Q: The target is a HigA-family addiction module antidote protein from Pantoea, or possibly one domain of it: MAEKLHPHPGLILKCRLRDRHISVLDFGTIIKYCDSTIIEVIEMKRAIPFDLCERLAWYFKDDASFWLKLQINYDLSIVAFETSYPSRHKTDLMTIPLPDRFG
The starting binder is this nanobody: QVQLQESGGGLVAAGGSLRLSCAASGNILYIKVMGWYRQAPGKERELVASITNYGTTKYADSVKGRFTISRDNAKNTVYLAMASLKPEDTAVYYCAALVVIRGGGSSEDFDDLDYWGQGTQVTVSS

This is the structural model for those sequences.
Amino acid sequence: MAEKLHPHPGLILKCRLRDRHISVLDFGTIIKYCDSTIIEVIEMKRAIPFDLCERLAWYFKDDASFWLKLQINYDLSIVAFETSYPSRHKTDLMTIPLPDRFG
Amino acid sequence: QVQLQESGGGLVAAGGSLRLSCAASGNILYIKVMGWYRQAPGKERELVASITNYGTTKYADSVKGRFTISRDNAKNTVYLAMASLKPEDTAVYYCAALVVIRGGGSSEDFDDLDYWGQGTQVTVSS
Repeated sequence: MAEKLHPHPGLILKCRLRDRHISVLDFGTIIKYCDSTIIEVIEMKRAIPFDLCERLAWYFKDDASFWLKLQINYDLSIVAFETSYPSRHKTDLMTIPLPDRFG
Repeated sequence: QVQLQESGGGLVAAGGSLRLSCAASGNILYIKVMGWYRQAPGKERELVASITNYGTTKYADSVKGRFTISRDNAKNTVYLAMASLKPEDTAVYYCAALVVIRGGGSSEDFDDLDYWGQGTQVTVSS
């Protein structure tokens, strides 16, 4: 997980709900959480709130910090892109390696 | 794979305006951040402006108030509106994006990769 992934937590949540055939509306009812916030997170329009991280870890039986770590790694990947320009200039060289942005 | 296609560069008189476009195409799940870098002869490439998936923008101090970055989510396209252009804005402008694509393996296996356009020349005559 950590070696390859800096996706927004909303993408992971979207995949999990799709794979389980659960609508956002039903999911919000199940975890007693605001549907509009879940939609904003799934559409990657906002950071995942901490209290949602807790409910997701409970529901999916994830490690308690799993969803929070996804958000942190997402934010760090953007900072790295905006500040690490010389070390991230790959298109001119067409290199093959799969670098870990945070590893 | 993902491609970035830039357009809108050219020659313009000082005080003039240009609008750069960059369209991303390919097997894209989403784009974390898109932006523009520029490189003048003999200088290092510098960030000009960026816009995140949240809509948060960042600008180089030298272009604040003159340049505006925006994005069209439906088209995976970013725009740089450049106004009050100065000769020191002369450079090759590169579109860049940090893109999430589907990786190998499970349904939750994704890669994030940097992509860069070929660059477009902007020349501002005095």
What is the site like?

A: It spans the target's helical stretches around Leu11 to Asp19 and Gln71 to Thr83, plus loops bearing His8, Met44 and Tyr85, so it mixes nonpolar and charged surface. Everything said here about binding comes from computed structures and rankings, not measurements. Numbering runs sequentially along each chain, without an antibody scheme.

Q: Each variant is compared with its parent, the best design so far. How does Y54K in CDR2 fare with D112S in CDR3?

A: It ranks lower. The binder's Tyr54 lies against the target's His8, Met44, Lys45, Arg46 and Tyr74, and hydrogen bonds to His8, Gln71 and the Ala47 backbone. The binder's Asp112 only grazes the target. The variant cannot be placed reliably, but a flexible, positive lysine probably suits that basic neighborhood poorly.

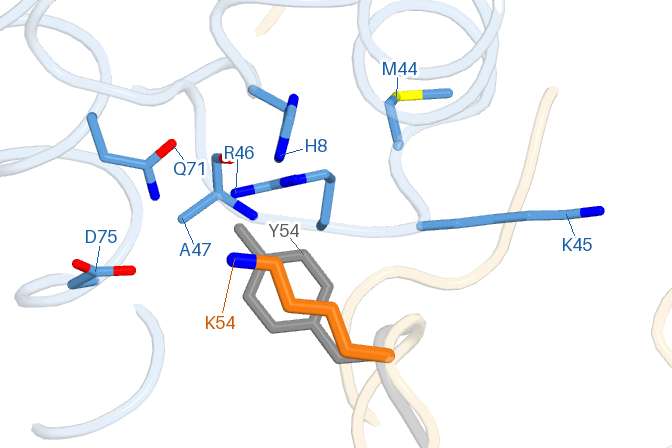
Y54K overlaid on the parent's pose, with the old side chain gray, the new one orange, and target residues including His8, Lys45 and Arg46 blue. In every panel, a dashed line is a polar contact in that particular model; the text follows the consensus of the predictions, so the two can differ.

Q: What about S50T with Y54H, both in CDR2?

A: The calculation strongly disfavors them. The binder's Ser50 hydrogen bonds to the target's Glu82. Threonine keeps a hydroxyl but adds a methyl, while histidine keeps a ring but lacks tyrosine's reach. Either could disturb the parent's hydrogen bonds, and no dependable pose shows which.

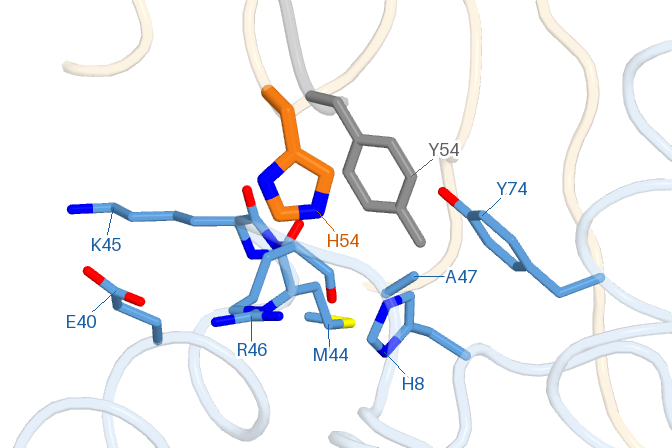
Y54H overlaid on the parent's pose, near the target's His8, Met44 and Tyr74.

Q: And Y54R with D109E in CDR3?

A: This variant ranks far lower. The binder's Asp109 only brushes the target's Lys4, and glutamate preserves its charge. Suspicion therefore falls on replacing tyrosine with a positive side chain beside the target's Lys45 and Arg46, though the new contacts are unresolved.

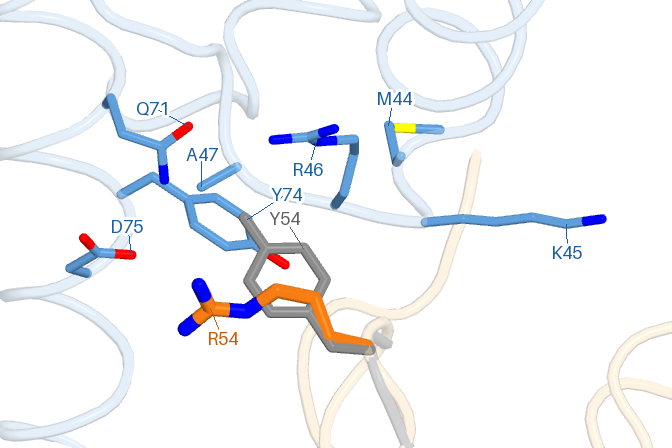
Y54R overlaid on the parent's pose, near the target's Lys45, Arg46 and Gln71.

Q: What happens with K32W in CDR1 and E108K in CDR3?

A: They are heavily disfavored. The binder's Lys32 hydrogen bonds to the target's Ser77 and His6 backbone and rests against Tyr74 and Ile78. The binder's Glu108 forms a salt bridge with the target's Arg16. Tryptophan may be too bulky, and the charge reversal may repel that arginine, but no reliable pose separates these explanations.

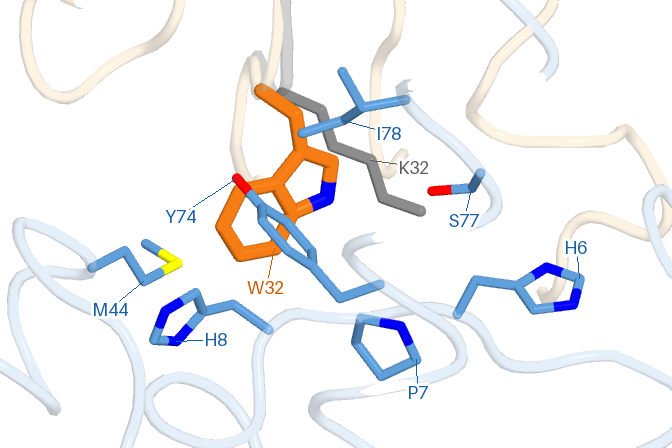
K32W overlaid on the parent's pose, among the target's His6, Tyr74 and Ser77.

Q: How do Y30H and V33E do in CDR1?

A: They rank far below the parent. The binder's Tyr30 touches the target's Leu11, Met44 and Tyr74 and hydrogen bonds to the His8 backbone. The binder's Val33 meets the target's Ile78 and Phe81. The variant's placement is uncertain, but a smaller, more polar ring and a carboxylate both seem poor matches for these largely nonpolar partners.

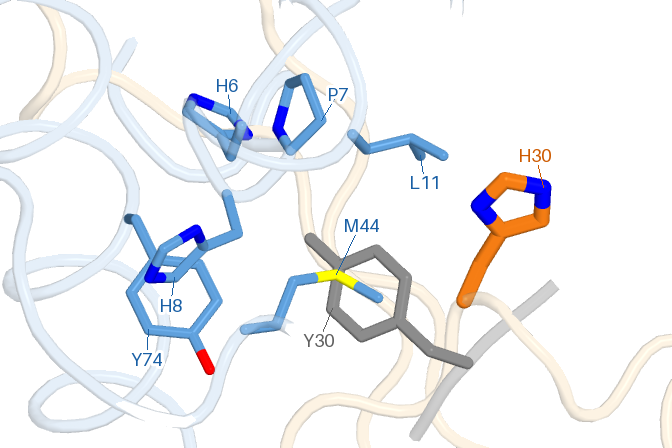
Y30H overlaid on the parent's pose, beside the target's His8, Leu11 and Met44.

Q: Suppose V33Q comes with Y54W?

A: The calculation strongly disfavors that pair and yields no trustworthy pose. Glutamine would put a polar group where valine meets the target's Ile78 and Phe81. Tryptophan is aromatic, but it is larger than tyrosine and lacks its hydroxyl. Either mismatch could be responsible.

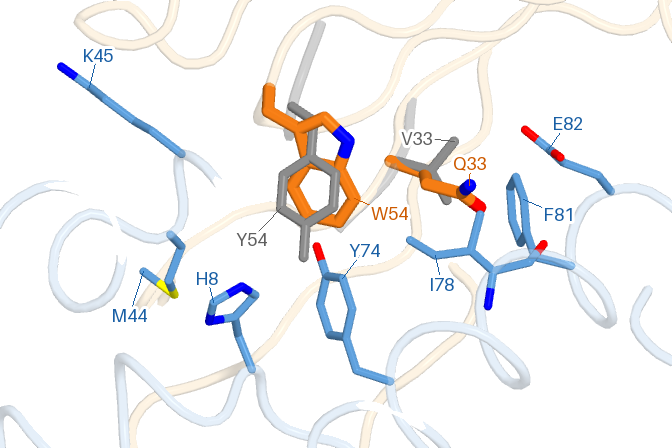
Y54W and V33Q overlaid on the parent's pose, with the target's His8, Tyr74, Ile78 and Phe81.

Q: What about K32Q in CDR1 with N53S in CDR2?

A: This variant ranks higher and becomes the parent. The binder's Gln32 keeps the contact with the target's Tyr74 and the hydrogen bond to Ser77, giving up His6 and Ile78. The binder's Ser53 retains asparagine's bond to the target's Met44 backbone and adds one to Tyr74. Elsewhere, the binder's Tyr37 gains a bond to the target's Ser84 backbone. The compact hydroxyl may fit better, but neither swap can be credited alone.

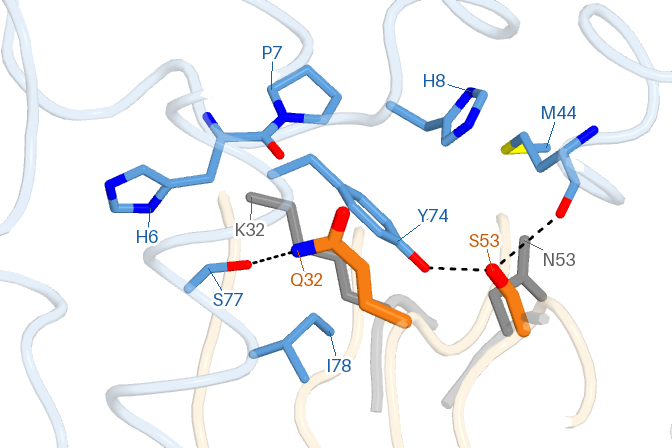
K32Q and N53S beside the target's Met44, Tyr74 and Ser77.

Q: From there, how do Q32N and D112S fare?

A: The ranking is about level, so the parent stays. The binder's shorter Asn32 still touches the target's Tyr74, and trades the Ser77 hydrogen bond for one from its own backbone to Tyr74. The binder's Asp112 bonds to the target's His6 in this parent, whereas serine contacts Leu5 instead. These small polar exchanges may be harmless or may offset each other.

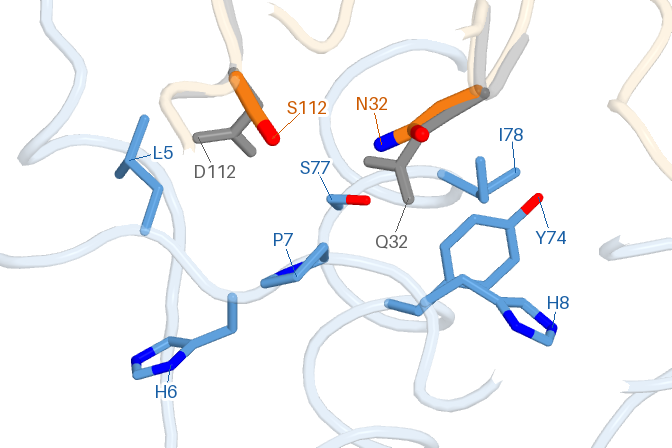
Q32N and D112S near the target's Leu5, His6, Tyr74 and Ser77.

Q: And Q32L with D112P?

A: They rank lower. Leucine contacts the target's Pro7, Met44 and Tyr74 but drops the Ser77 hydrogen bond. Proline lies along the target's Leu5 to Pro7 without aspartate's bond to His6. The binder's Ser53 also loses its bond to the target's Tyr74, so the added nonpolar contact apparently fails to repay the polar losses.

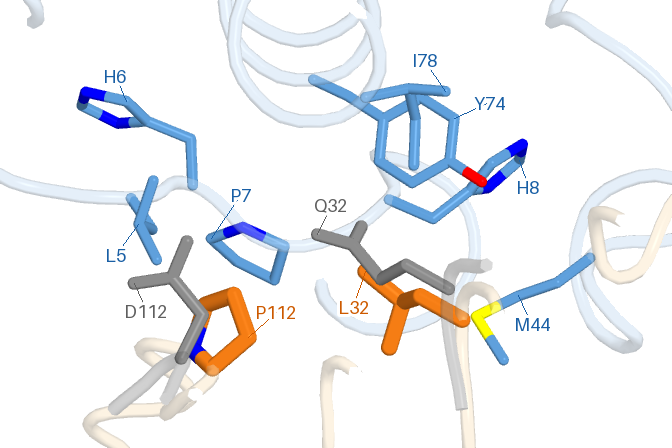
Q32L and D112P with the target's His6, Pro7, Met44 and Tyr74.

Q: What do L113G and D114V do at the end of CDR3?

A: The calculation favors them, and both carry forward. The binder's Leu113 only skims the target's His89, and glycine makes no lasting contact. The binder's Asp114 touches the target's Pro86, while valine reaches both Pro86 and Phe81. A nonpolar side chain plausibly suits those rings, although glycine may help by freeing the loop. The gain comes even as the binder's Asp112 leaves the target's His6 for Leu5.

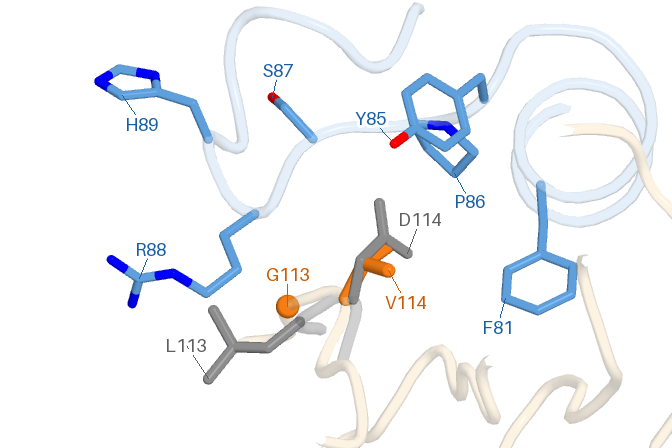
D114V and L113G near the target's Phe81, Pro86 and His89.

Q: How about G35L in CDR1 with D111N in CDR3?

A: That variant ranks far lower. Leucine meets the target's Phe81, which glycine hardly reaches, but the binder's Tyr37 loses its hydrogen bond to that residue's backbone. Asparagine gives up aspartate's salt bridge with the target's Lys90. Crowding, lost charge or both may outweigh a salt bridge gained between the binder's Lys58 and the target's Glu82.

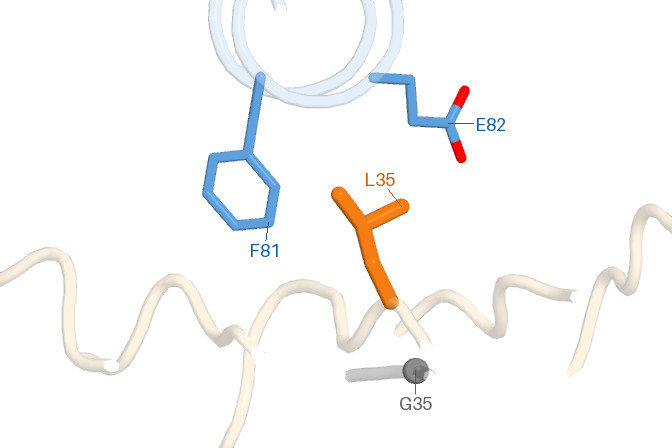
G35L beside the target's Phe81 and Glu82, with the parent overlaid on the variant's pose.

Q: What if Q32N is paired with F110I in CDR3?

A: The pair is strongly disfavored. The binder's Phe110 covers the target's Pro7, Leu11, Ile12 and Cys15; isoleucine keeps only Pro7 of these and picks up the target's Phe102. Asparagine adds hydrogen bonds to the target's His6, Tyr74 and Ser77. Since Q32N also appears in a variant that ranks level, the lost aromatic coverage is the likelier cause.

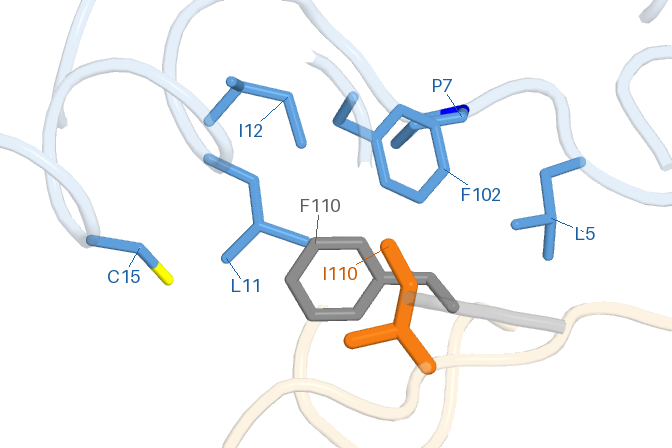
F110I among the target's Pro7, Leu11, Ile12, Cys15 and Phe102.

Q: And F110I with V114R?

A: It falls far down the ranking. Isoleucine here has no stable target contact in place of phenylalanine's. Arginine keeps valine's contact with the target's Phe81 and bonds to the Ala80 and Phe81 backbones, but leaves Pro86. The binder's Glu108 also loses a salt bridge with the target's Arg101. The missing ring is again suspect, though not isolated.

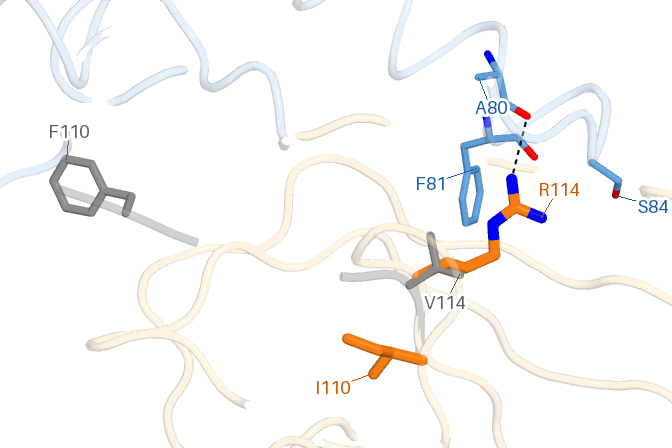
F110I and V114R with the target's Ala80, Phe81 and Ser84, the parent overlaid on the variant's pose.

Q: How do L29I in CDR1 and S107H in CDR3 compare?

A: They leave the ranking essentially unchanged and are not kept. Isoleucine settles against the target's Leu11, which leucine only grazes. Histidine preserves serine's hydrogen bond to the target's Asp19 and lies more closely against it. Extra contact evidently need not raise the rank.

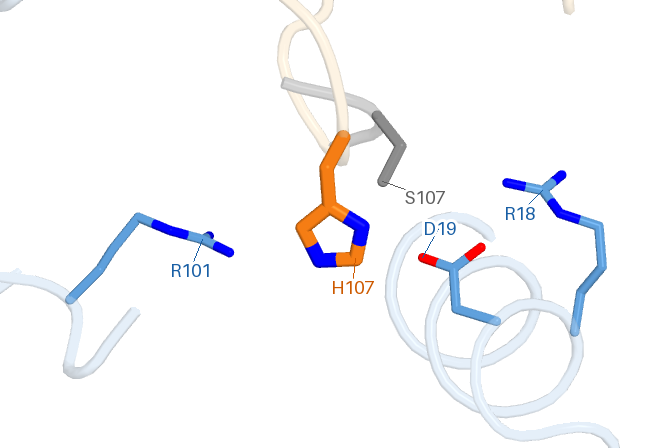
S107H near the target's Arg18, Asp19 and Arg101.

Q: What comes of Y54N with V114G?

A: The calculation heavily disfavors them and cannot place the variant with confidence. Asparagine is probably too short to reproduce tyrosine's hydrogen bonds and its broad contact with the target's Met44 to Ala47 loop. Glycine also removes the side chain that meets the target's Phe81 and Pro86.

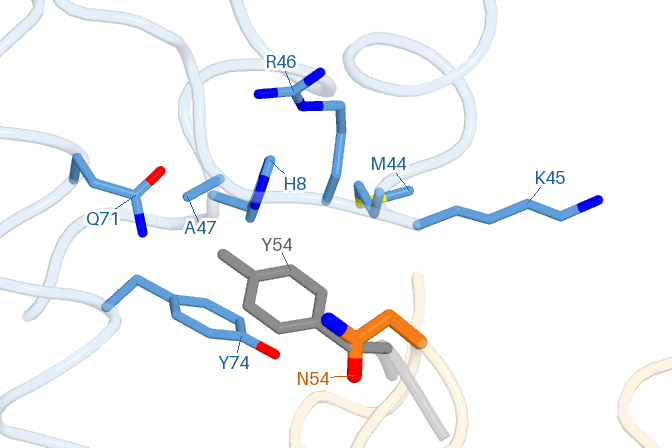
Y54N overlaid on the parent's pose, near the target's His8, Ala47 and Gln71.

Q: What about T52M in CDR2 with S107A?

A: This ranks much lower. Methionine touches the target's Ile78 as threonine does, while alanine loses serine's hydrogen bond to the target's Asp19. The binder's Glu108 also slips off the target's Ile12. The missing donor is a plausible cause, but methionine's bulk may contribute.

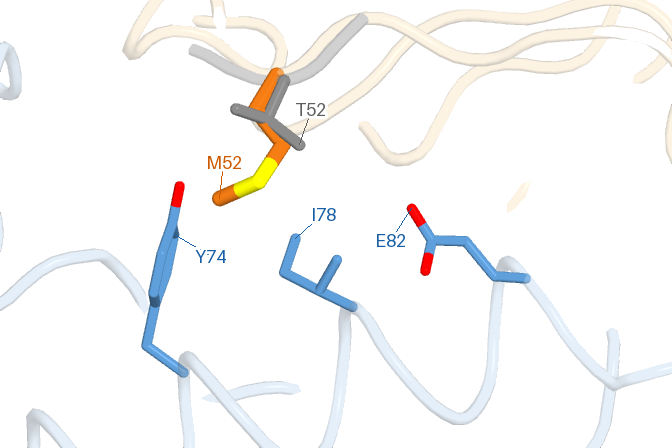
T52M beside the target's Tyr74, Ile78 and Glu82.

Q: How do Q32L and D112P fare on the current parent?

A: They are strongly disfavored. Leucine adds the target's Met44 to the existing Tyr74 contact, and proline adds the target's His6 to Leu5. However, the binder's Tyr30 trades its bond to the target's His8 backbone for one to Lys14. The binder's Thr52 loses the target's Ile78, and the binder's Ser53 its bond to the target's Tyr74. Those losses occur with both parents, suggesting that the pair unsettles CDR2.

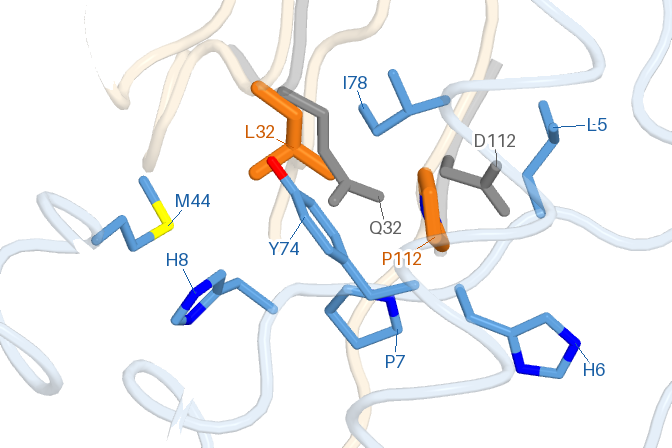
Q32L and D112P near the target's Leu5, His6, Met44 and Tyr74.

Q: And Y30R with Y54T?

A: The variant ranks far lower. Of the binder's Tyr30 contacts, arginine keeps only the target's Met44. Threonine reaches just the target's Lys45 and Arg46, with none of tyrosine's hydrogen bonds. Removing both rings probably strips away too much of the fit around the target's His8.

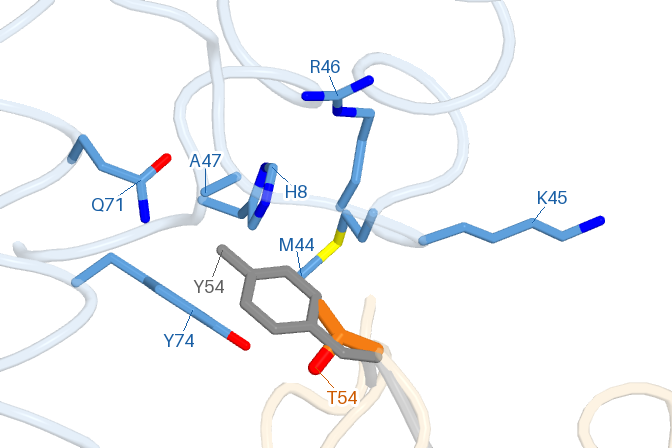
Y54T with the target's His8, Lys45, Arg46 and Gln71.

Q: What happens with E108D and F110P in CDR3?

A: The calculation disfavors them. Neither new residue holds a target contact, so glutamate's salt bridges to the target's Arg16 and Arg101 disappear along with phenylalanine's nonpolar contacts. The binder's Ser107 also loses its bond to the target's Asp19. Aspartate may be too short, and proline may reshape the loop. The contacts do not explain why the drop is smaller than for the F110I variants.

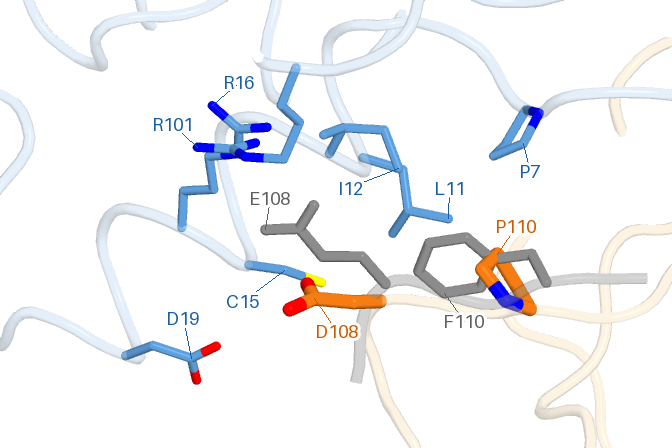
F110P and E108D near the target's Leu11, Ile12, Arg16 and Arg101.

Q: Which design ranks highest overall?

A: The one carrying K32Q, N53S, L113G and D114V: QVQLQESGGGLVAAGGSLRLSCAASGNILYIQVMGWYRQAPGKERELVASITSYGTTKYADSVKGRFTISRDNAKNTVYLAMASLKPEDTAVYYCAALVVIRGGGSSEDFDDGVYWGQGTQVTVSS
It ranks far above the starting design, and its predicted interface is moderately confident.

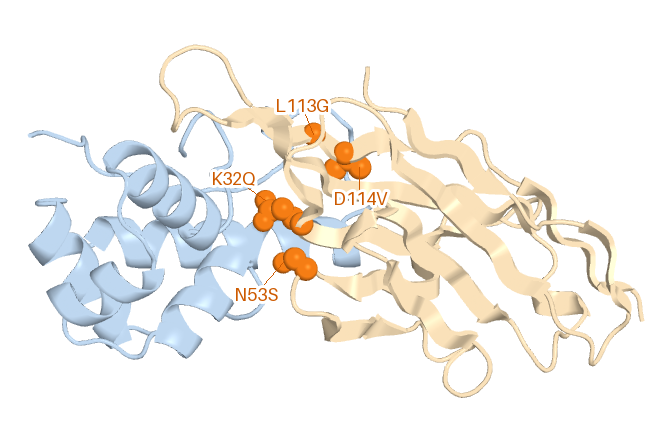
The whole final complex, with the target pale blue, the binder pale orange and side chains that differ from the start as orange spheres.

Q: So what does this target want from a binder?

A: The swaps all come in pairs, so preferences at single positions are inferences. The predictions favor aromatic anchors on the binder: Tyr54 against the target's Met44 to Ala47 loop, with hydrogen bonds to His8 and Gln71; the binder's Tyr30 by the target's Leu11 and Met44; and the binder's Phe110 over the target's Pro7, Leu11, Ile12 and Cys15.

Around these, they favor compact nonpolar side chains at binder positions 33 and 114, beside the target's Phe81, together with glycine at 113. A neutral amide at binder position 32 and serine at 53 appear to suit the target's Tyr74. The favored binder also keeps a hydrogen bond donor at 107 for the target's Asp19, glutamate at 108 for its Arg16 and Arg101, and aspartate at 111 for its Lys90.

The predictions disfavor variants that replace the binder's aromatic anchors, even with other rings, or that make position 33 polar, add bulk at 35 or 52, remove those charge pairs, or combine leucine at 32 with proline at 112.